A nanobody against a Rhodococcus polyketide cyclase family protein

The target was a Rhodococcus protein, or possibly one domain of it, annotated as polyketide cyclase / dehydrase and lipid transport. The site was mostly helical, with adjoining strand and loop residues. All structures and effects on binding described here were computed estimates, and none was measured.

Target sequence: MLNETWPDQYHRMQRSLTRLRNGVHAEAPEARDALYHFWQDAWHLRDWIIAPPSPKHLDQDTLQLFKQSVALGACRDIANGVKHLHLNRGKSWTASGDYAEVTGQSVVVNMPRIEAVVNWSTGEMLLNESAGDSSIRYSWTVRVNGEHVDAVELAGQAVADWDLWLAARDMH

Starting nanobody: QVQLQESGGGLVQAGGSLRLSCAASGSISDFNYVGWYRQAPGKQREFVAISFGVDTYYAGSVKGRFTISRDNAKNTVYLQMNSLEPEDTAVYYCNVNYIVRHYWGQGTQVTVSA

A model of the two together, with the target as the first chain:
Amino acid sequence: MLNETWPDQYHRMQRSLTRLRNGVHAEAPEARDALYHFWQDAWHLRDWIIAPPSPKHLDQDTLQLFKQSVALGACRDIANGVKHLHLNRGKSWTASGDYAEVTGQSVVVNMPRIEAVVNWSTGEMLLNESAGDSSIRYSWTVRVNGEHVDAVELAGQAVADWDLWLAARDMH
Amino acid sequence: QVQLQESGGGLVQAGGSLRLSCAASGSISDFNYVGWYRQAPGKQREFVAISFGVDTYYAGSVKGRFTISRDNAKNTVYLQMNSLEPEDTAVYYCNVNYIVRHYWGQGTQVTVSA
């Protein structure tokens, strides 16, 4: 390690969230990389927090956080499945026990007068009002607790849950 | 969909106590966190208390006087308010988080007279 500590990994997670939010307009490989880097950075922050010489109770405290936070539990599940291998669906750290996974990718192509969104996992096409100049925007769906949620929104919630947990412990 | 119903508000003398309740409908056992916010007339809604797993978090103005708790079996969140002051007069709102969604109650009025 380059003399980094858990605050460096926290800031890395924050930069990954920013890249993910901005990268929804990037090329497809870069947008997908930003998505998967975020899950890994959010999950790995635990390893940095519990690394010696940290207080030993943080092992269990962070484990409890990941079990009580649906968003962080999803980060752990997705990060562990990153190489296209999905773990046993009945044994997840999410509160429901249902394994979280990315279930779809959608592309928004803004046209001058019509916006069309296609969910490639389902084949569904949605027509939306145009919001601006021509652009490409990616979005992903994550299945967690039987719900389908936007991946970028879930990433924001995961960071918010880390922030609440850290603040409660006066960790900077 | 989650519906929230606050109760327990009312008029109380300064120094008194109230307990607010927030009953949730539907399947709420999986809430990430629950919280209480308040809004006094002419002011912005402000944070009061959050329960997040085993952690609790309070606004500085209420710490030591207010206690948030939840009863998962009853799908109910409580705010025990002690040593009430006239400045605590506000509409109190229950808020819960489910995955990425936030749900709000309609509010209950608390009025603390001098």
């Amino acid at each position: 390690m380059l003399n980094e500590t858990w605050p460096d990994q926290y800031h890395r997670m924050q930069r990954s969230l920013t890249r993910l939010r901005n990268g929804v307009h990037a090329e497809a490989p870069e947008a997908r990389d930003a998505l998967y880097h975020f899950w890994q950075d959010a999950w790995h922050l635990r390893d940095w927090i519990i690394a010696p010489p940290s207080p030993k109770h943080l092992d269990q405290d962070t484990l409890q956080l990941f079990k009580q936070s649906v968003a962080l539990g999803a980060c752990r599940d997705i990060a562990n499945g990153v190489k296209h291998l999905h773990l046993n669906r009945g044994k997840s750290w999410t509160a429901s026990g249902d394994y979280a996974e990315v279930t779809g990718q959608s592309v928004v192509v803004n046209m001058p007068r019509i916006e069309a969104v296609v969910n490639w996992s389902t084949g569904e096409m949605l027509l939306n009002e145009s919001a601006g100049d021509s652009s490409i925007r990616y979005s992903w769906t994550v299945r967690v607790n039987g719900e389908h949620v936007d991946a970028v929104e879930l990433a924001g919630q995961a960071v918010a849950d880390w922030d609440l947990w850290l603040a409660a412990r006066d960790m900077h | 969909q989650v519906q929230l119903q606050e109760s327990g508000g009312g008029l109380v003398q300064a120094g008194g106590s109230l307990r607010l309740s927030c009953a949730a409908s539907g399947s709420i056992s999986d809430f990430n966190y629950v919280g209480w916010y308040r809004q006094a007339p002419g002011k912005q809604r402000e944070f009061v208390a959050i329960s997040f797993g085993v952690d609790t978090y309070y606004a500085g103005s209420v710490k030591g006087r207010f206690t948030i708790s939840r009863d998962n079996a009853k799908n109910t969140v409580y705010l025990q308010m002690n040593s009430l002051e006239p400045e605590d007069t506000a509409v109190y709102y229950c808020n819960v988080n489910y995955i990425v969604r936030h749900y709000w109650g309609q509010g209950t009025q608390v009025t603390v007279s001098a």

Residues are numbered sequentially along each chain, without an antibody numbering scheme. Initially, the binder's CDR1 and CDR2 lay against the target helix bearing D161, L164 and A168, while CDR3 reached Q157 and a greasy patch around V70, V149 and L154. Every mutation was made in the binder, and each mutant was compared with the parent sequence, the best design up to that point.

1. In our computational screen, Y57I was predicted to strengthen binding. This CDR2 tyrosine had rested against target A167 and A168, whereas isoleucine met L164 and A168. A branched aliphatic side chain probably suited this nonpolar helix face better. The mutant became the parent sequence.

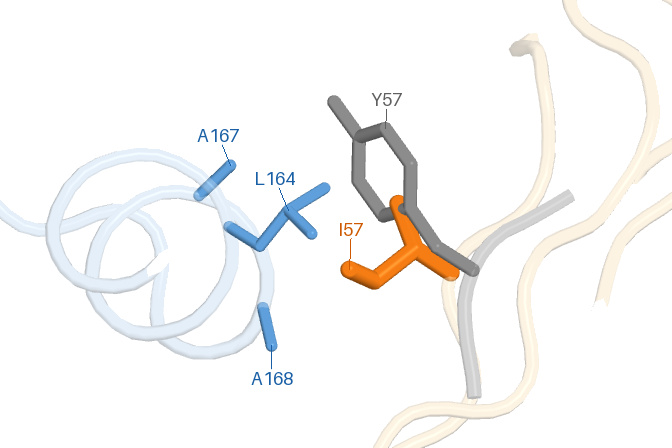
Y57I beside target L164, A167 and A168, with the old side chain gray, the new one orange and target residues blue. Only one of the repeated predictions is pictured each time, with dashes for its possible hydrogen bonds; the text counts only contacts that most of the models share.

2. Following Y33I, I57R and Y98P, the binder was expected to bind far less tightly. It could not be placed reliably, so no new contacts could be read. The parent had used Y33 (CDR1) and I57 against target L164, and Y98 (CDR3) against E147. No single mutation could be blamed.

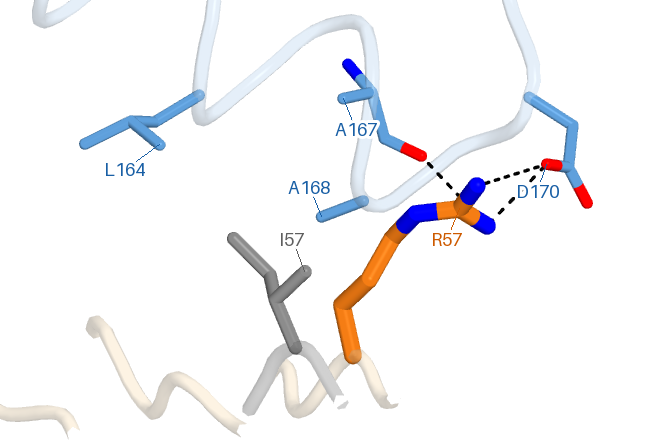
I57R with target L164, A167, A168 and D170.

3. For N32D, Y33N and G53T, the predicted call was little difference. In CDR1, residue 32 traded its hydrogen bond to target D161 for contact with V70, and residue 33 left L164. T53 in CDR2 found no lasting partner. Binder F47 picked up L164 as F52 shifted toward Q68, perhaps offsetting the losses. The parent was retained.

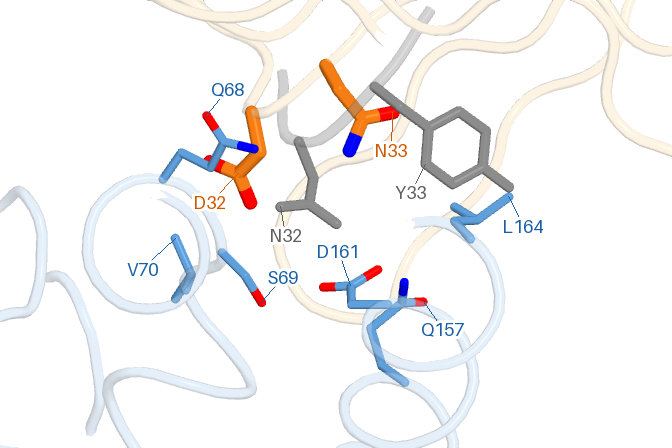
N32D and Y33N with target V70, D161 and L164.

4. V34M, G53Q and T56L together made the binder a better one in the prediction. Where glycine had only grazed target Q68, Q53 lay against L65 and Q68 and hydrogen-bonded to the L65 backbone. Residues 34 (CDR1) and 56 (CDR2) had no steady target contact before or after. Glutamine offered the visible explanation, but its share was not isolated. All three were carried forward.

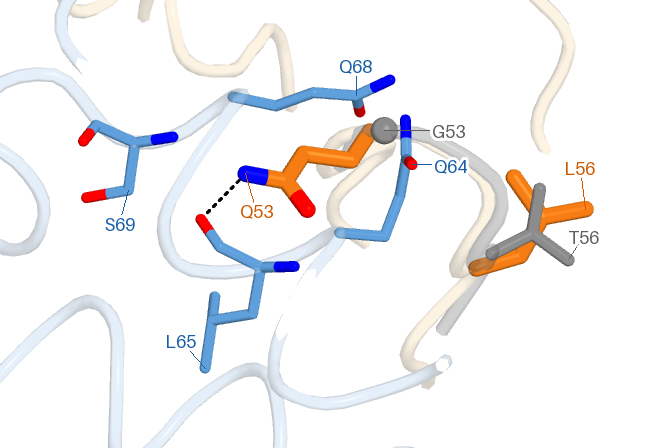
G53Q and T56L with target Q64, L65, Q68 and S69.

5. Y98N was predicted to weaken binding greatly, and the model gave no dependable complex. Since Y98 had only brushed target E147 in the parent, its contacts did not explain the loss. The ring may have supported the shape of CDR3.

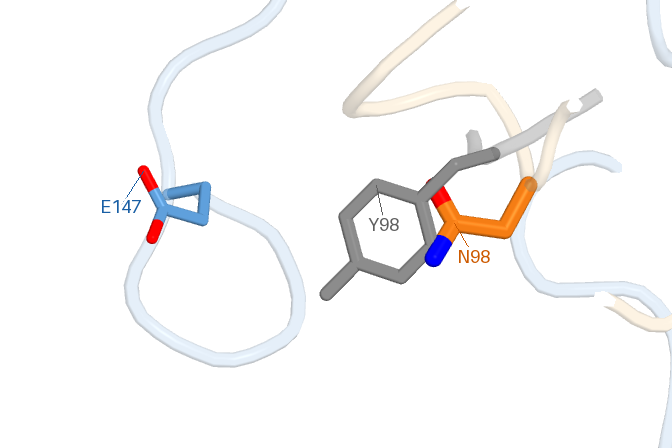
Y98N with target E147.

6. With Q53R, the binder was expected to bind less tightly. Arginine hydrogen-bonded to the backbone of target Q68 but gave up L65, and binder N32 lost its bond to D161. The long, charged side chain may have fitted this edge of the site poorly.

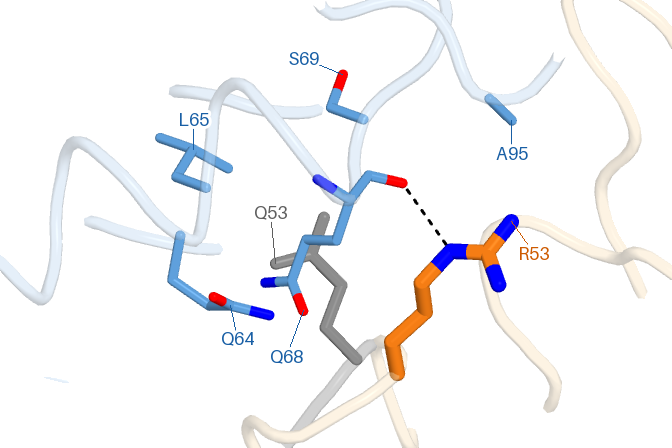
Q53R with target L65, Q68 and S69.

7. The computed call on F52Y with Y98N was far worse, and the binding position was left uncertain. F52 in CDR2 had nestled among target L65, D161, L164 and W165, where an added hydroxyl might be hard to accommodate. However, Y98N alone had already caused a large loss, so the cost of F52Y remained unknown.

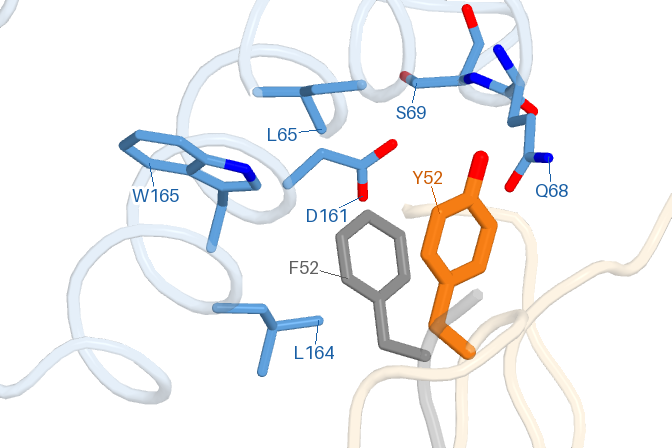
F52Y, laid onto the parent's pose, with target L65, D161, L164 and W165.

8. Y33I with N97H made the modelled binding much worse. I33 left target L164 and only skimmed D161. In CDR3, H97 still touched Q157 but lacked the asparagine's hydrogen bond. Binder N32 and Q53 also lost their hydrogen bonds, suggesting a disturbance spread across the loops.

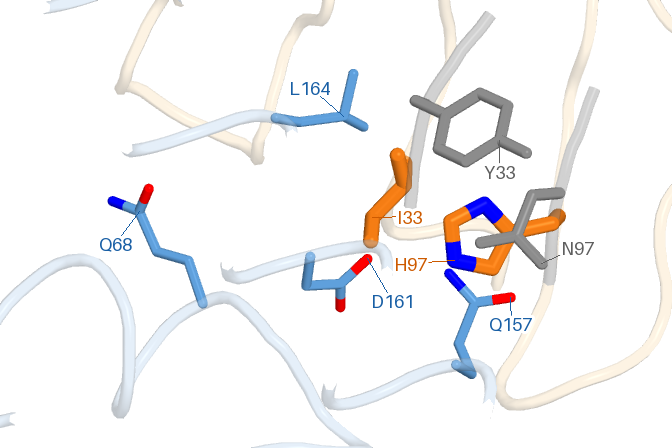
Y33I and N97H with target Q157, D161 and L164.

9. In the screen, R101K was predicted to leave binding about unchanged. The CDR3 arginine had formed a salt bridge with target E147, while lysine made no lasting contact. The bridge apparently contributed little, as is common for exposed ion pairs. The parent kept R101.

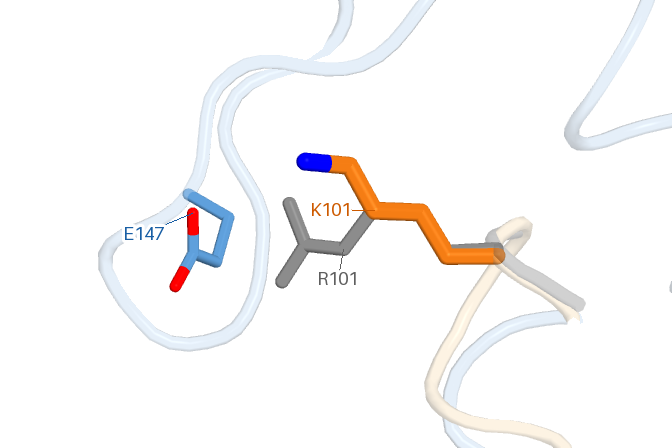
R101K with target E147.

10. Following Y33F and N97L, weaker binding was expected. F33 preserved the contact with target L164, but L97 could only lean against Q157, having no polar group to bond with it. The N32–D161 bond, the R101–E147 bridge and binder I50's contact with L164 also went, although N32 gained a bond to the Q68 backbone. Losing the amide at 97 was a plausible but unproven cause.

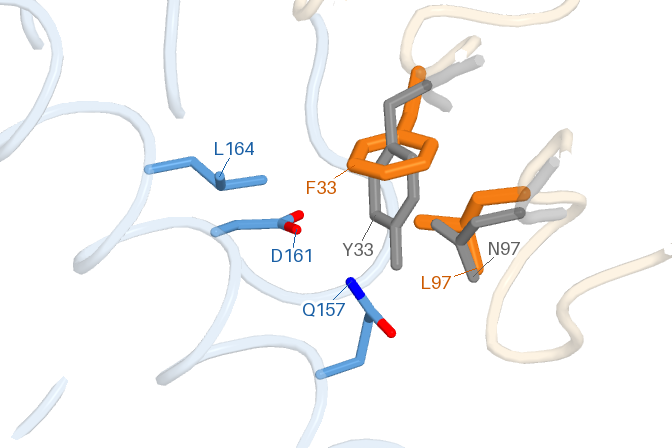
Y33F and N97L with target Q157, D161 and L164.

11. For Y33W, F52N and N97D, the predicted call was far worse. The binder adopted a different pose, with W33 against target K67 and Q68, and N52 out of the hydrophobic pocket and faintly touching A95. D97 bonded to the V70 backbone instead of Q157 and lay near D161, whose like charge probably repelled it.

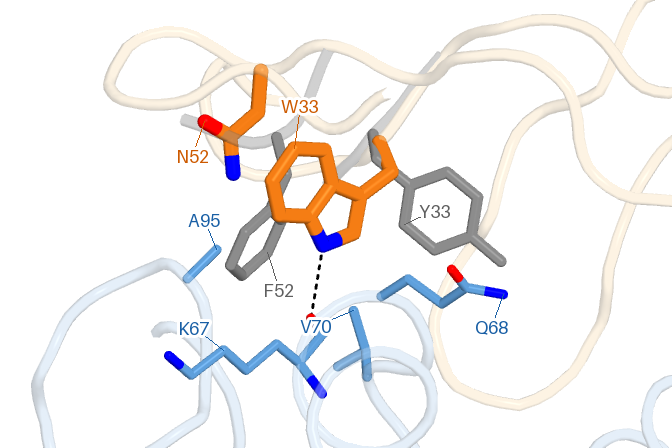
Y33W and F52N, with the parent laid onto the new pose, near target K67, Q68, V70 and A95.

12. Y98P made the binder much worse in the prediction. A light touch on target E147 became a light touch on V70, and the R101 salt bridge disappeared. That bridge had seemed dispensable, so the likelier cause was a loop altered by losing the aromatic ring or by proline's rigidity.

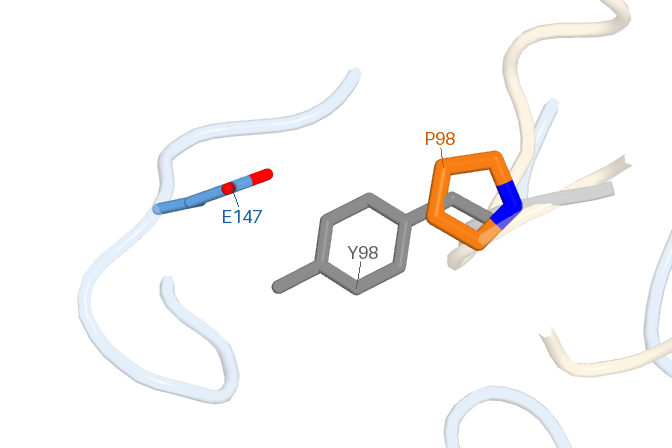
Y98P with target E147.

13. N32R was predicted to weaken binding greatly. Arginine turned the hydrogen bond with target D161 into a salt bridge, but binder I50 lost contact with L164. Complementary charge was not enough, perhaps because the bulky side chain hindered close packing nearby.

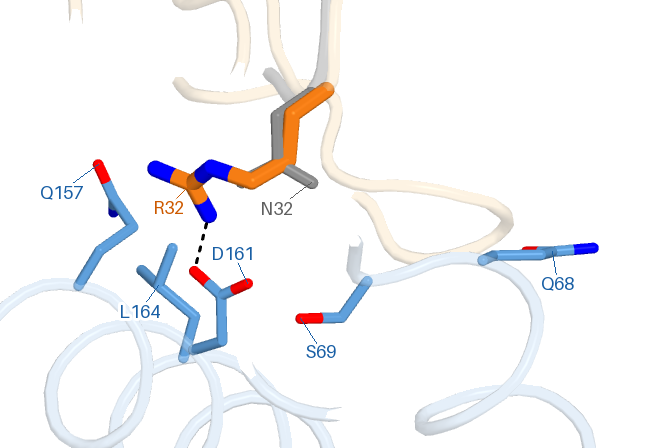
N32R with target Q157, D161 and L164.

14. After I50L, Y98A and I99Q, the binder was expected to bind far less tightly. L50 in CDR2 still met target L164, but A98 had no steady partner. Q99 only grazed V70, N145 and E147, where isoleucine had sat firmly against V70 and E147, and binder Q53 lost L65. A polar group probably suited the valine-rich patch poorly, though removing Y98 might have sufficed.

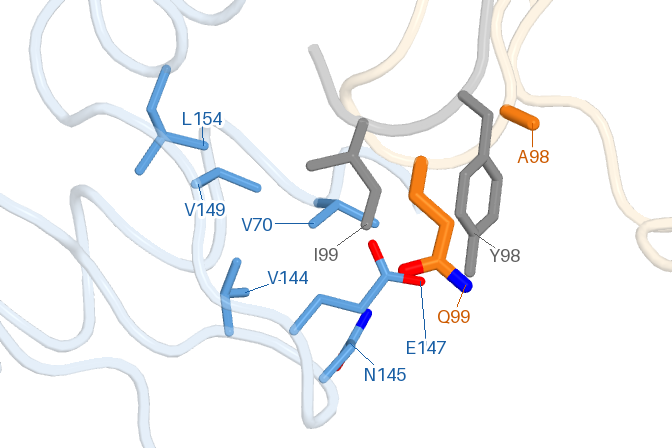
I99Q and Y98A with target V70, N145, E147 and V149.

15. The computed call on N32F, F52Y and D55V was far worse, with no trustworthy placement of the binder. The mutations enlarged residue 32, added a hydroxyl at the hydrophobic pocket and removed the CDR2 acid that had paired with target R169. Their effects could not be separated.

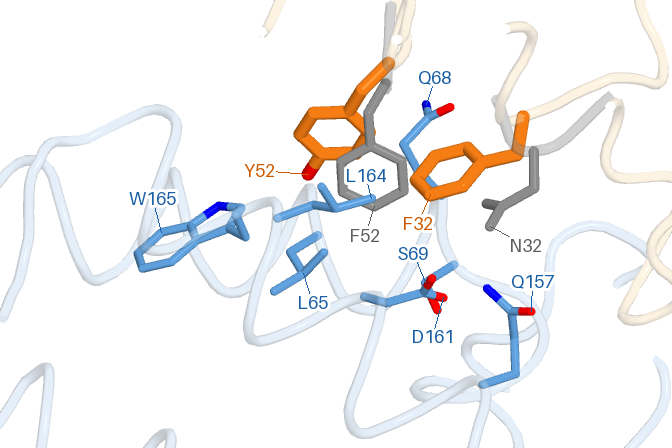
F52Y and N32F with target L65, D161, L164 and W165.

16. F52N alone made the modelled binding much worse. Phenylalanine had filled the space among target L65, D161, L164 and W165, whereas asparagine scarcely reached L164. The hydrogen bonds from binder N32 and Q53 were lost too. This pocket apparently needed a large nonpolar side chain.

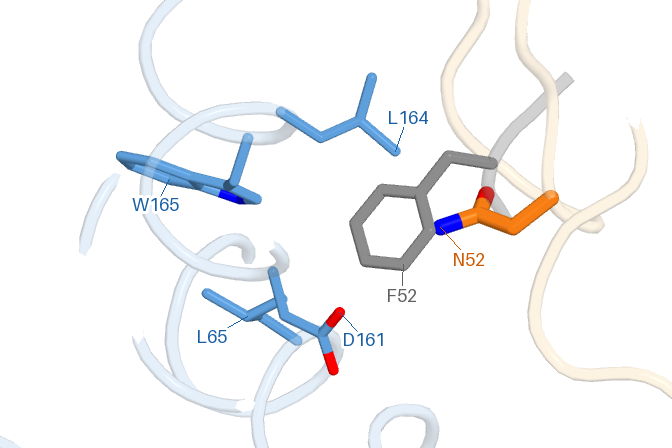
F52N with target L65, D161, L164 and W165.

17. Y33S with Q53G was predicted to strengthen binding. S33 gave up target L164, the restored glycine relinquished L65, and binder N32 lost its bond to D161. In exchange, F52 gained contact with Q68 and S69 and a backbone hydrogen bond to Q68. Smaller neighbours may have let it settle closer, although neither mutation was tested alone. Both were kept.

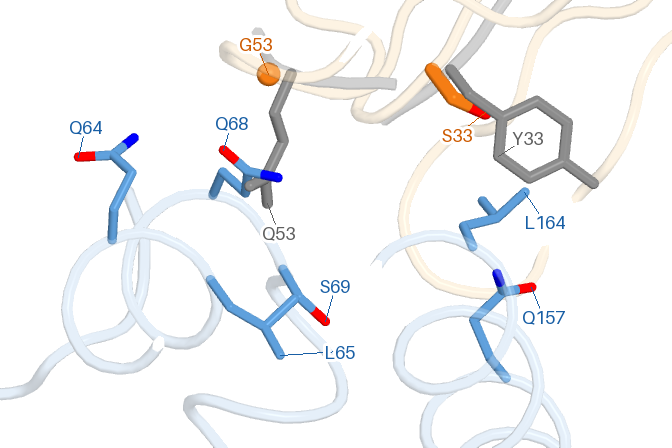
Q53G and Y33S with target L65, Q68, S69 and L164.

The last mutant was the best overall, with a confidently modelled interface and far better predicted binding than the start. It carried Y33S, V34M, T56L and Y57I.

Final sequence: QVQLQESGGGLVQAGGSLRLSCAASGSISDFNSMGWYRQAPGKQREFVAISFGVDLIYAGSVKGRFTISRDNAKNTVYLQMNSLEPEDTAVYYCNVNYIVRHYWGQGTQVTVSA

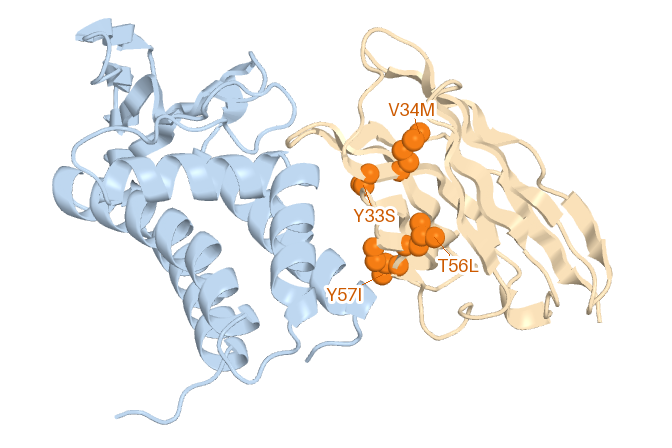
The final complex, with the target pale blue, the binder pale orange and side chains that differ from the start as orange spheres.

The predictions favored a hydrophobic core on the target's helical face: binder F52 among target L65, D161 and L164, supported by I50 and I57 around L164 and A168. In CDR3 they favored tyrosine at 98, despite its modest contact, and asparagine at 97 bonded to target Q157, although 97 was never changed alone. Binder I99 and V100 covered the target's V70, V149 and L154 patch, and D55 paired with R169, but these roles were not tested separately. Small residues at 33 and 53 were favored in combination, while the N32–D161 and R101–E147 interactions appeared dispensable. The changes to avoid, by these predictions, were a small polar residue at 52, asparagine or proline at 98, and arginine at 32 or 53, even where it gained a salt bridge or hydrogen bond.